Mutating a minibinder against an ABM domain-containing protein

The starting design was an 88-residue minibinder that laid its third helix across a surface of helices, loops and a strand on its target, an ABM domain-containing protein.

Target sequence: MTEVLEITTLQLAGGLTAADFIDANTDINAYLRRQPGFRWRRIVQREDRTILDIVAYDDLARARAGAAGITGEMGDSPVHDTIDHSTVDWQMTTVLQHVEGPRR

Starting binder sequence: GELEELRNREYIVVVKDPSGKEIIAIFGIDATKEELERTYDRLAAELREEFPDNPLLEDVILKLRSATHVAIREIRKARERIAELEAQ

Predicted structure:
């Protein structure tokens, strides 16, 4: 099995802040923790305010199942109102290398 | 005004197929959830028939499903706003 990252770029809906987006993701984070093969999520922001949402899974099948539930089980999540959907772009990507930093 | 704009708004479901060609479906305010779901089912079936072993197929179908969900949600919100305005 090869780790897969779903990498999404998006702009927020007009007038909303990154904090609003993070707050709206509370139910999505709970959903993700229940998904088989979910590993981690990092939500980051570029200097131009573009959001990159990165979700890691055990493999491609798990990533696809996790993504499908965002509009299925989680179809009424408030997160959907925080996103300018015309700006969403995402790709499933295969991790070729992972290098772990030293333990503290 | 706002009521006329909402009633005339178009809702577009668009996805690029694995060859890069855009597939587009357009709906008005009166489109039902069932109509959008039937359109999704038809387009997904057509994509599976045309690209049966393509490694990008399932990602395209996921994007199509997401675009369909967005349209359904936006039509619902617009109908709720219309009802609110008509009650004023």
């Amino acid at each position: 099995m090869t780790e897969v990252l779903e990498i999404t770029t998006l702009q927020l809906a007009g007038g909303l802040t990154a904090a609003d987006f993070i707050d709206a993701n509370t139910d999505i984070n709970a959903y993700l923790r229940r998904q088989p093969g979910f590993r981690w999520r990092r939500i980051v922001q570029r200097e131009d305010r573009t959001i990159l949402d990165i979700v890691a899974y055990d493999d491609l099948a798990r990533a696809r199942a996790g993504a499908a539930g965002i509009t299925g089980e989680m179809g009424d999540s408030p997160v959907h109102d925080t996103i300018d959907h015309s700006t969403v772009d995402w790709q499933m990507t295969t991790v070729l290398q992972h290098v772990e930093g030293p333990r503290r | 005004g706002e009521l006329e704009e909402l009633r005339n708004r178009e809702y577009i479901v668009v996805v690029k197929d694995p060859s890069g060609k855009e597939i587009i479906a357009i709906f008005g305010i009166d489109a039902t959830k069932e109509e959008l779901e039937r359109t999704y089912d038809r387009l997904a079936a057509e994509l599976r028939e045309e690209f049966p072993d393509n490694p990008l197929l399932e990602d395209v179908i996921l994007k199509l499903r997401s675009a369909t969900h967005v349209a359904i949600r936006e039509i619902r919100k617009a109908r709720e706003r219309i009802a609110e305005l008509e009650a004023q």

At one end of the binder helix, Glu58 and Asp59 met target Arg64, while Leu62 rested against target Arg64, Ala68 and Trp90. Binder Lys63 and Arg65 hydrogen-bonded to the target backbone at Trp90 and Ala68, respectively. Farther along, binder His69 lay against target Thr71, Gly75 and His80, and binder Val70 against target His85. At the other end, binder Arg73 and Lys77 formed salt bridges with target Asp81, as binder Arg76 did with target Asp76.

Every structure and every gain, loss or tie described here was computed rather than measured. Each mutant was built on and compared with the parent sequence, meaning the best design up to that point.

With K63R/R73Y, predicted binding weakened. Binder Arg63 kept the lysine's contacts with target Trp90 and added a hydrogen bond to target Gln91. Binder Tyr73 lay against target His80, Asp81 and His85, but offered Asp81 a hydrogen bond in place of a salt bridge. Losing that charge pair may have outweighed the new contacts, and the parent sequence was kept.

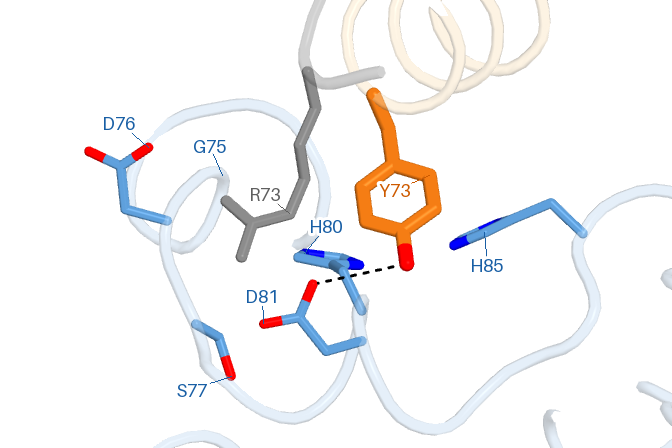
R73Y near target His80, Asp81 and His85, with the old side chain in gray, the new one in orange and target residues in blue. Here and below, any dashes link polar atoms that lie close in one sampled model; only those that persist from model to model count as bonds in the text.

Binding after E58Q/L62Y was predicted to be far weaker. Binder Glu58 and Leu62 had both leaned on target Arg64, but the mutant could not be placed reliably, leaving its contacts unknown. Tyrosine may have fitted poorly in the leucine's site beside target Ala68 and Trp90.

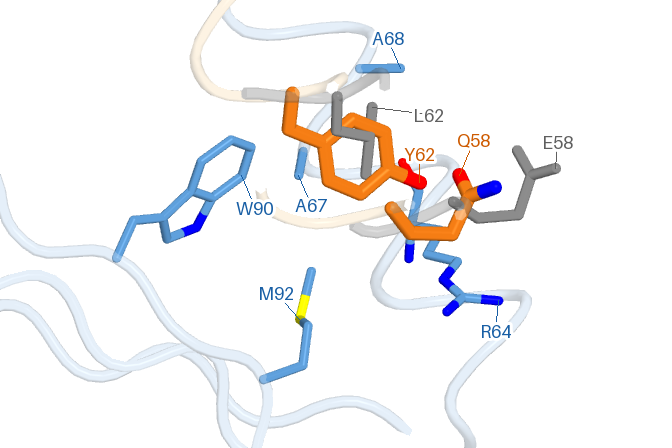
E58Q/L62Y beside target Arg64, Ala68 and Trp90.

The prediction for D59Y/H69K was strongly affinity-reducing. The mutations removed the acid that had paired with target Arg64 and the ring that had covered target Thr71, Gly75 and His80. No dependable bound structure emerged, so either loss could have been responsible.

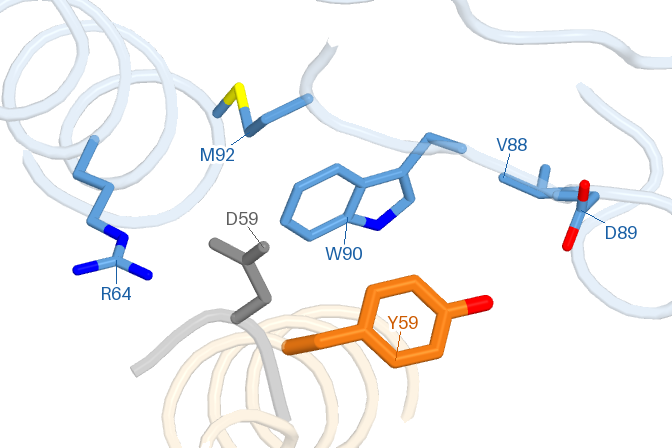
D59Y beside target Arg64, Asp89 and Trp90.

Following E58L/L62F, the target was expected to be bound far less well than by the parent sequence. Again the binder lost an acid beside target Arg64 and received an aromatic ring in place of Leu62, and again its placement was uncertain. Both positions had changed on both occasions, so their effects could not be separated.

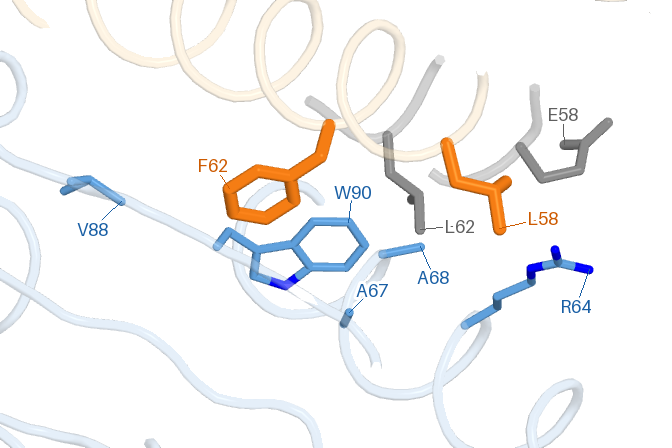
E58L/L62F beside target Arg64, Ala68 and Trp90.

In the case of K63R/S66Y, affinity was predicted to increase. Binder Ser66 had only grazed target Thr71, whereas Tyr66 reached target His85, Val88 and Trp90 and hydrogen-bonded to His85. Binder Arg63 reproduced the lysine's contacts, which suggested, without proving, that the gain came from a large ring filling underused space. Binder Lys77 lost its salt bridge in this model, and binder His69 moved its hydrogen bond from target Gly75 to His80. Both mutations entered the parent sequence.

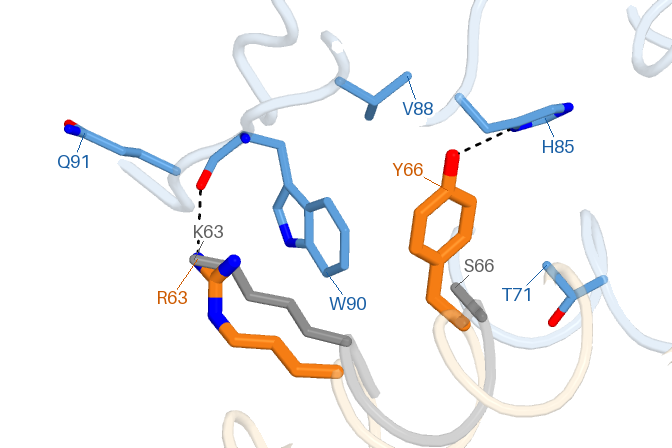
K63R/S66Y near target Thr71, His85, Val88 and Trp90.

By the model's reckoning, E58M/Y66Q bound about as well as the parent sequence. Binder Met58 rested on target Arg64 as the glutamate had. Binder Gln66 gave up the tyrosine's contacts with target His85 and Val88, but stayed against Trp90 and hydrogen-bonded to it, perhaps in compensation. Neither mutation was carried forward.

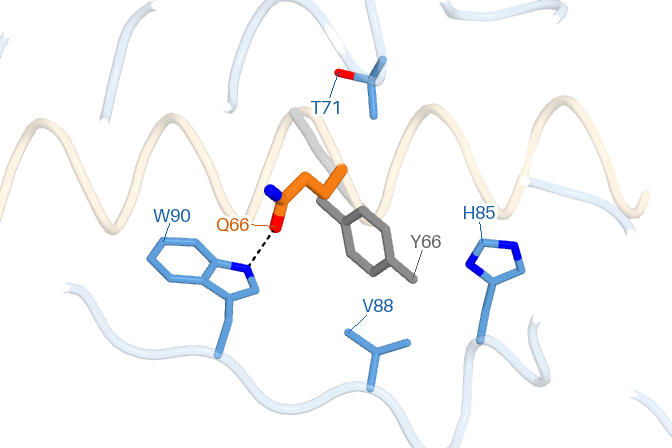
Y66Q near target His85, Val88 and Trp90.

With D59A/Y66H, modelled binding weakened sharply. Alanine could not replace the salt bridge from binder Asp59 to target Arg64, and histidine offered less reach than the tyrosine that had spanned target His85, Val88 and Trp90. The complex was too uncertain to show which mattered more.

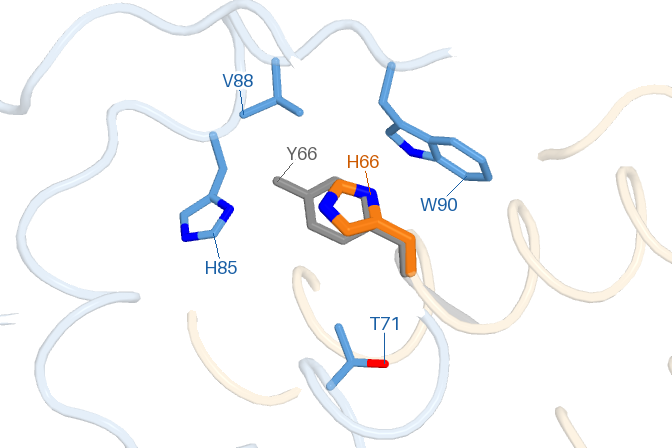
Y66H near target His85, Val88 and Trp90.

Computed binding after R65Q/Y66F was weaker. Binder Gln65 preserved the arginine's contacts with target Ala68 and Thr71. Binder Phe66, lacking a hydroxyl, lost the hydrogen bond to target His85 and remained packed only against Val88. A polar tip thus appeared useful at this position, in keeping with the tolerance of glutamine.

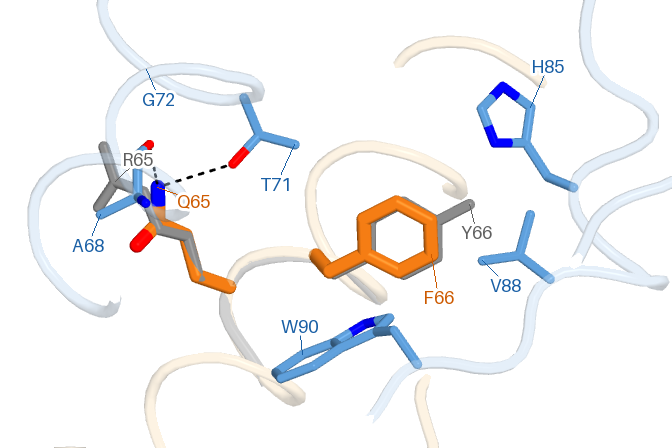
R65Q/Y66F near target Ala68, Thr71, His85 and Val88.

E58D/H69K was predicted to be strongly affinity-reducing. Binder Asp58 stayed against target Arg64 and even gained a salt bridge to it. Binder Lys69, however, held only target Thr71, giving up the histidine's contacts with Gly75 and His80. A flexible, charged chain was probably a poor substitute for a flat ring on this patch.

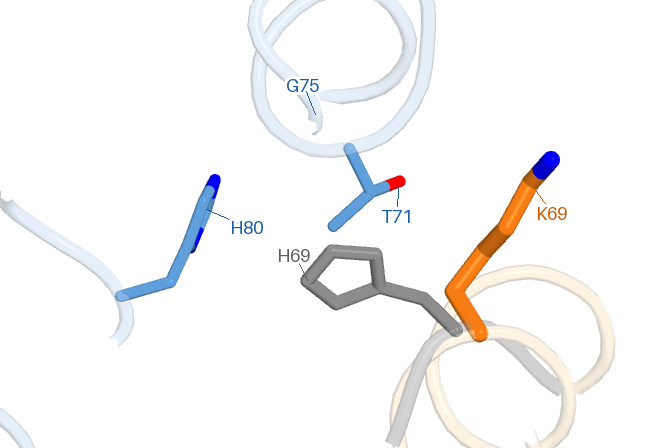
H69K beside target Thr71, Gly75 and His80.

Following H69F/R73H, the target was expected to be bound better than by the parent sequence. Binder Phe69 covered target Thr71, Gly75 and His80 without the histidine's hydrogen bond, and a nonpolar ring plausibly suited the surface left open by a glycine. Binder His73 exchanged the arginine's salt bridge with target Asp81 for close packing, stayed against target His80 and hydrogen-bonded to its backbone. The gain could not be assigned to either mutation alone, and both joined K63R/S66Y in the parent sequence.

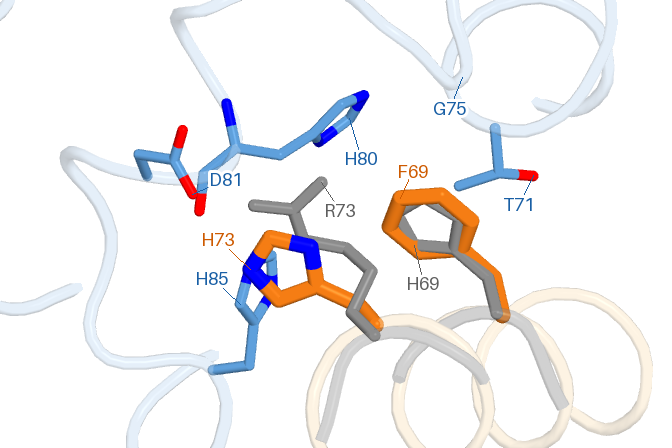
H69F/R73H near target Thr71, Gly75, His80 and Asp81.

For F69L/E74Y, the forecast was a decrease in affinity. Binder Leu69 met the same target residues as the phenylalanine. Binder Tyr74 pressed against target His85 and hydrogen-bonded to its backbone, where the glutamate had hardly reached. These contacts did not explain the decline, although neighboring binder His73 lost its hold on target His80, which may have contributed.

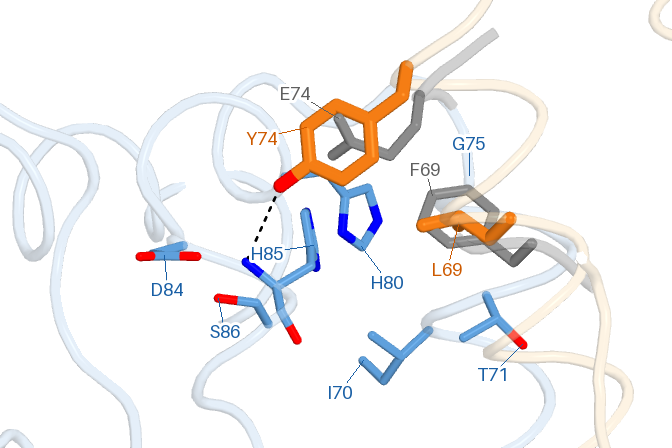
F69L/E74Y near target Thr71, Gly75, His80 and His85.

The model judged L62V/K77E a far weaker binder than the parent sequence. Binder Leu62 had nestled among target Arg64, Ala67, Ala68 and Trp90, but the shorter valine merely brushed Trp90. Binder Glu77 put a negative charge close to target Asp81, where the lysine had supplied a loosely placed positive one. Lost packing and charge repulsion were both plausible causes.

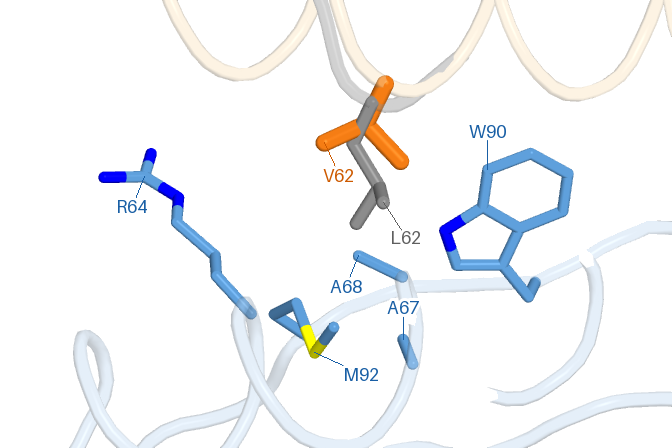
L62V among target Arg64, Ala67, Ala68 and Trp90.

With R63T/H73K, predicted binding weakened. Binder Thr63 scarcely reached target Trp90, losing the arginine's packing and backbone hydrogen bond, and binder Tyr66 also slipped off target Thr71 and Trp90. Binder Lys73 traded the histidine's hydrogen bond to target His80 for a salt bridge to Asp81, apparently too little to offset the loosening around the tryptophan.

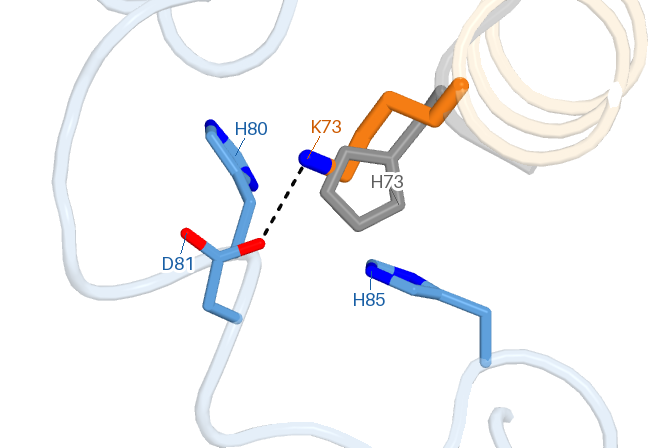
H73K beside target His80, Asp81 and His85.

Binding after R65V/Y66H was computed to be weaker. Binder Val65 lost the arginine's packing and backbone hydrogen bond at target Ala68. Binder His66 only skimmed target Thr71, Val88 and Trp90 and lacked the tyrosine's bond to His85. Both smaller side chains seemed to leave the middle of the interface underfilled.

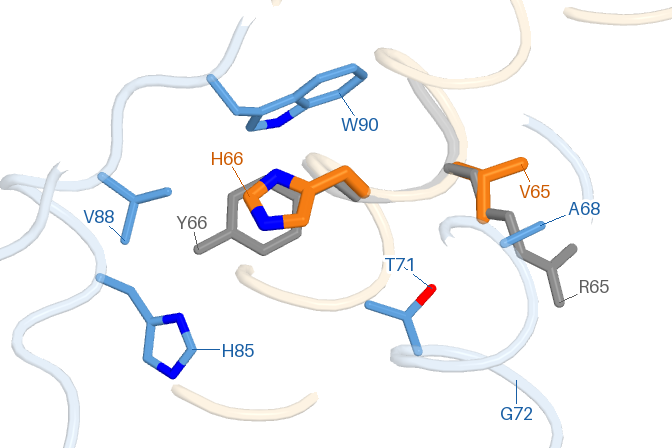
R65V/Y66H near target Ala68, Thr71, His85 and Trp90.

The prediction classed L62F/K77E as strongly affinity-reducing. Binder Phe62 retained the leucine's contacts with target Ala67, Ala68 and Trp90 but not with Arg64. Replacing binder Lys77 with glutamate again set like charges together at target Asp81. Since much of the packing survived, repulsion was a reasonable suspect, although Phe62 had also fared badly with a different partner.

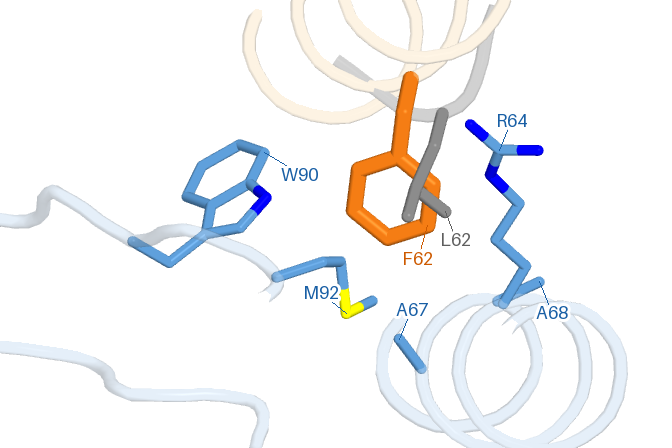
L62F among target Arg64, Ala67, Ala68 and Trp90.

Following D59K/Y66N, the target was expected to be held far more weakly than by the parent sequence. Binder Asp59 had been only in light contact with target Arg64, but lysine brought a positive charge toward that arginine. Binder Asn66 lost the tyrosine's packing and its bond to target His85, perhaps being too short to compensate as glutamine had. Binder Leu62 also drew away from target Arg64 and Ala67.

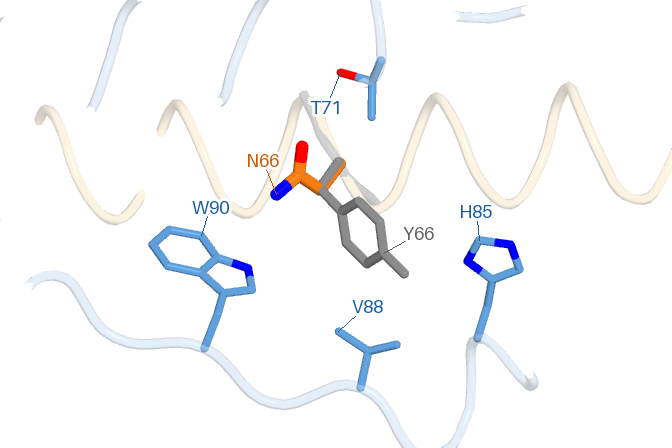
Y66N near target Thr71, His85, Val88 and Trp90.

In the case of R63L/H73R, affinity was predicted to stay about the same. Binder Leu63 lost the arginine's hydrogen bond but still lay against target Trp90, suggesting that packing was what threonine had chiefly lacked. Binder Arg73 replaced the histidine's bond to target His80 with a salt bridge to Asp81, and binder Asp59 paired with target Arg64. Gains and losses may have balanced, and the parent sequence was retained.

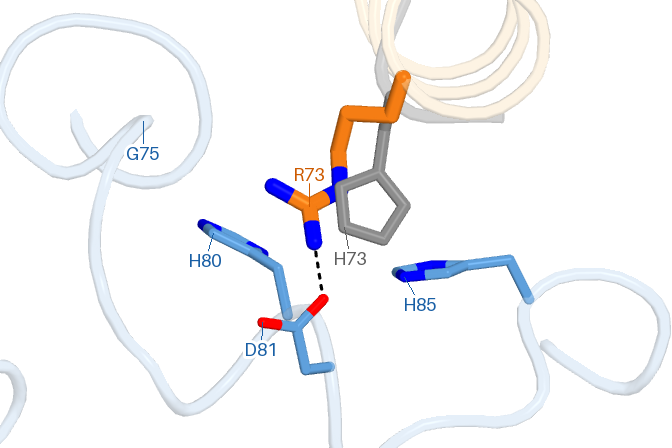
H73R near target Gly75, His80 and Asp81.

By the model's reckoning, L62I/V70T was a far weaker binder than the parent sequence. Binder Ile62 kept the leucine's contacts with target Arg64 and Trp90 but lost Ala67 and Ala68, possibly because it branches closer to the backbone. Binder Thr70, more polar than valine, retained only a glancing contact with target His85. Mutations that preserved size thus did not preserve packing.

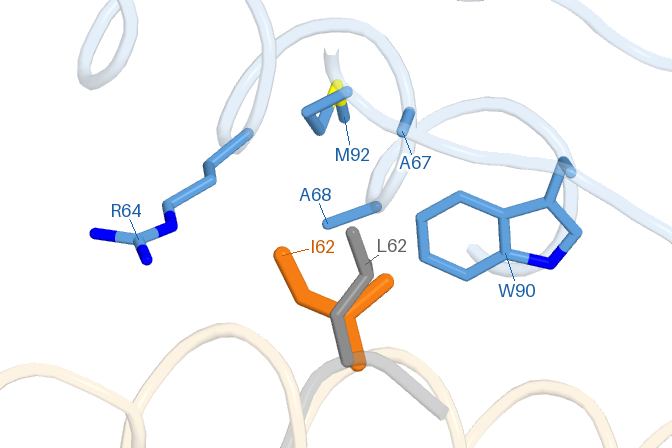
L62I among target Arg64, Ala67, Ala68 and Trp90.

With H73R/E74D, predicted binding held roughly steady. Binder Arg73 again lay against target His80 and swapped the histidine's backbone hydrogen bond for a salt bridge to Asp81. Binder Glu74 had only grazed target His85, so little seemed to be lost when aspartate made no lasting contact. Neither mutation was adopted.

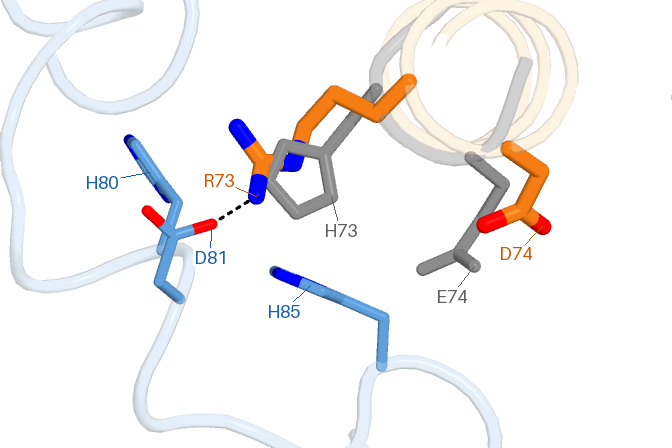
H73R/E74D near target His80, Asp81 and His85.

The best design overall carried K63R/S66Y/H69F/R73H. It was predicted to bind far better than the starting design, with a confidently modelled interface.

Final binder sequence: GELEELRNREYIVVVKDPSGKEIIAIFGIDATKEELERTYDRLAAELREEFPDNPLLEDVILRLRYATFVAIHEIRKARERIAELEAQ

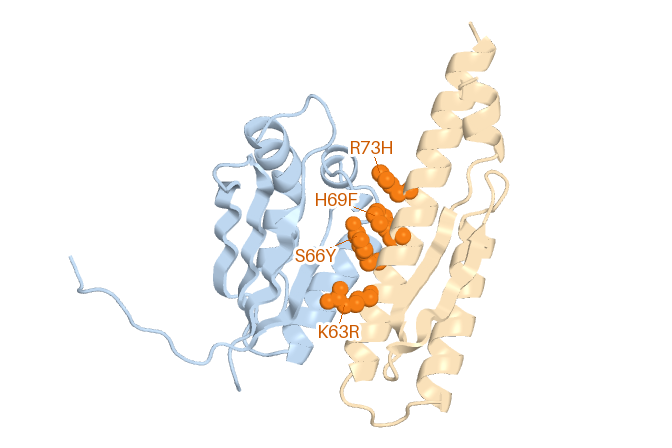
The whole final complex, with the target in pale blue, the binder in pale orange and side chains that differ from the start as orange spheres.

For this target, the predictions favored a helix with closely fitted side chains at binder positions 62, 66 and 69, although the mutations came in pairs and each preference remained an inference. Position 62 favored leucine against target Arg64, Ala67, Ala68 and Trp90. Position 66 favored a long side chain with a hydrogen-bonding tip, either tyrosine reaching target His85, Val88 and Trp90 or, in one mutant, glutamine. Position 69 favored a ring over target Thr71, Gly75 and His80, with phenylalanine in the best design.

Around this core, the favored binder had a side chain at 63 long enough to lie on target Trp90, such as arginine or leucine, and a hydrogen-bond donor at 65 for the backbone of target Ala68. It kept valine at 70 against target His85 and placed histidine or arginine at 73 beside target His80 and Asp81. The predictions argued against aromatic or beta-branched replacements for binder Leu62, loss of the acid at 59 near target Arg64, histidine, asparagine or phenylalanine at 66, lysine at 69, and a negative charge at 77 facing target Asp81.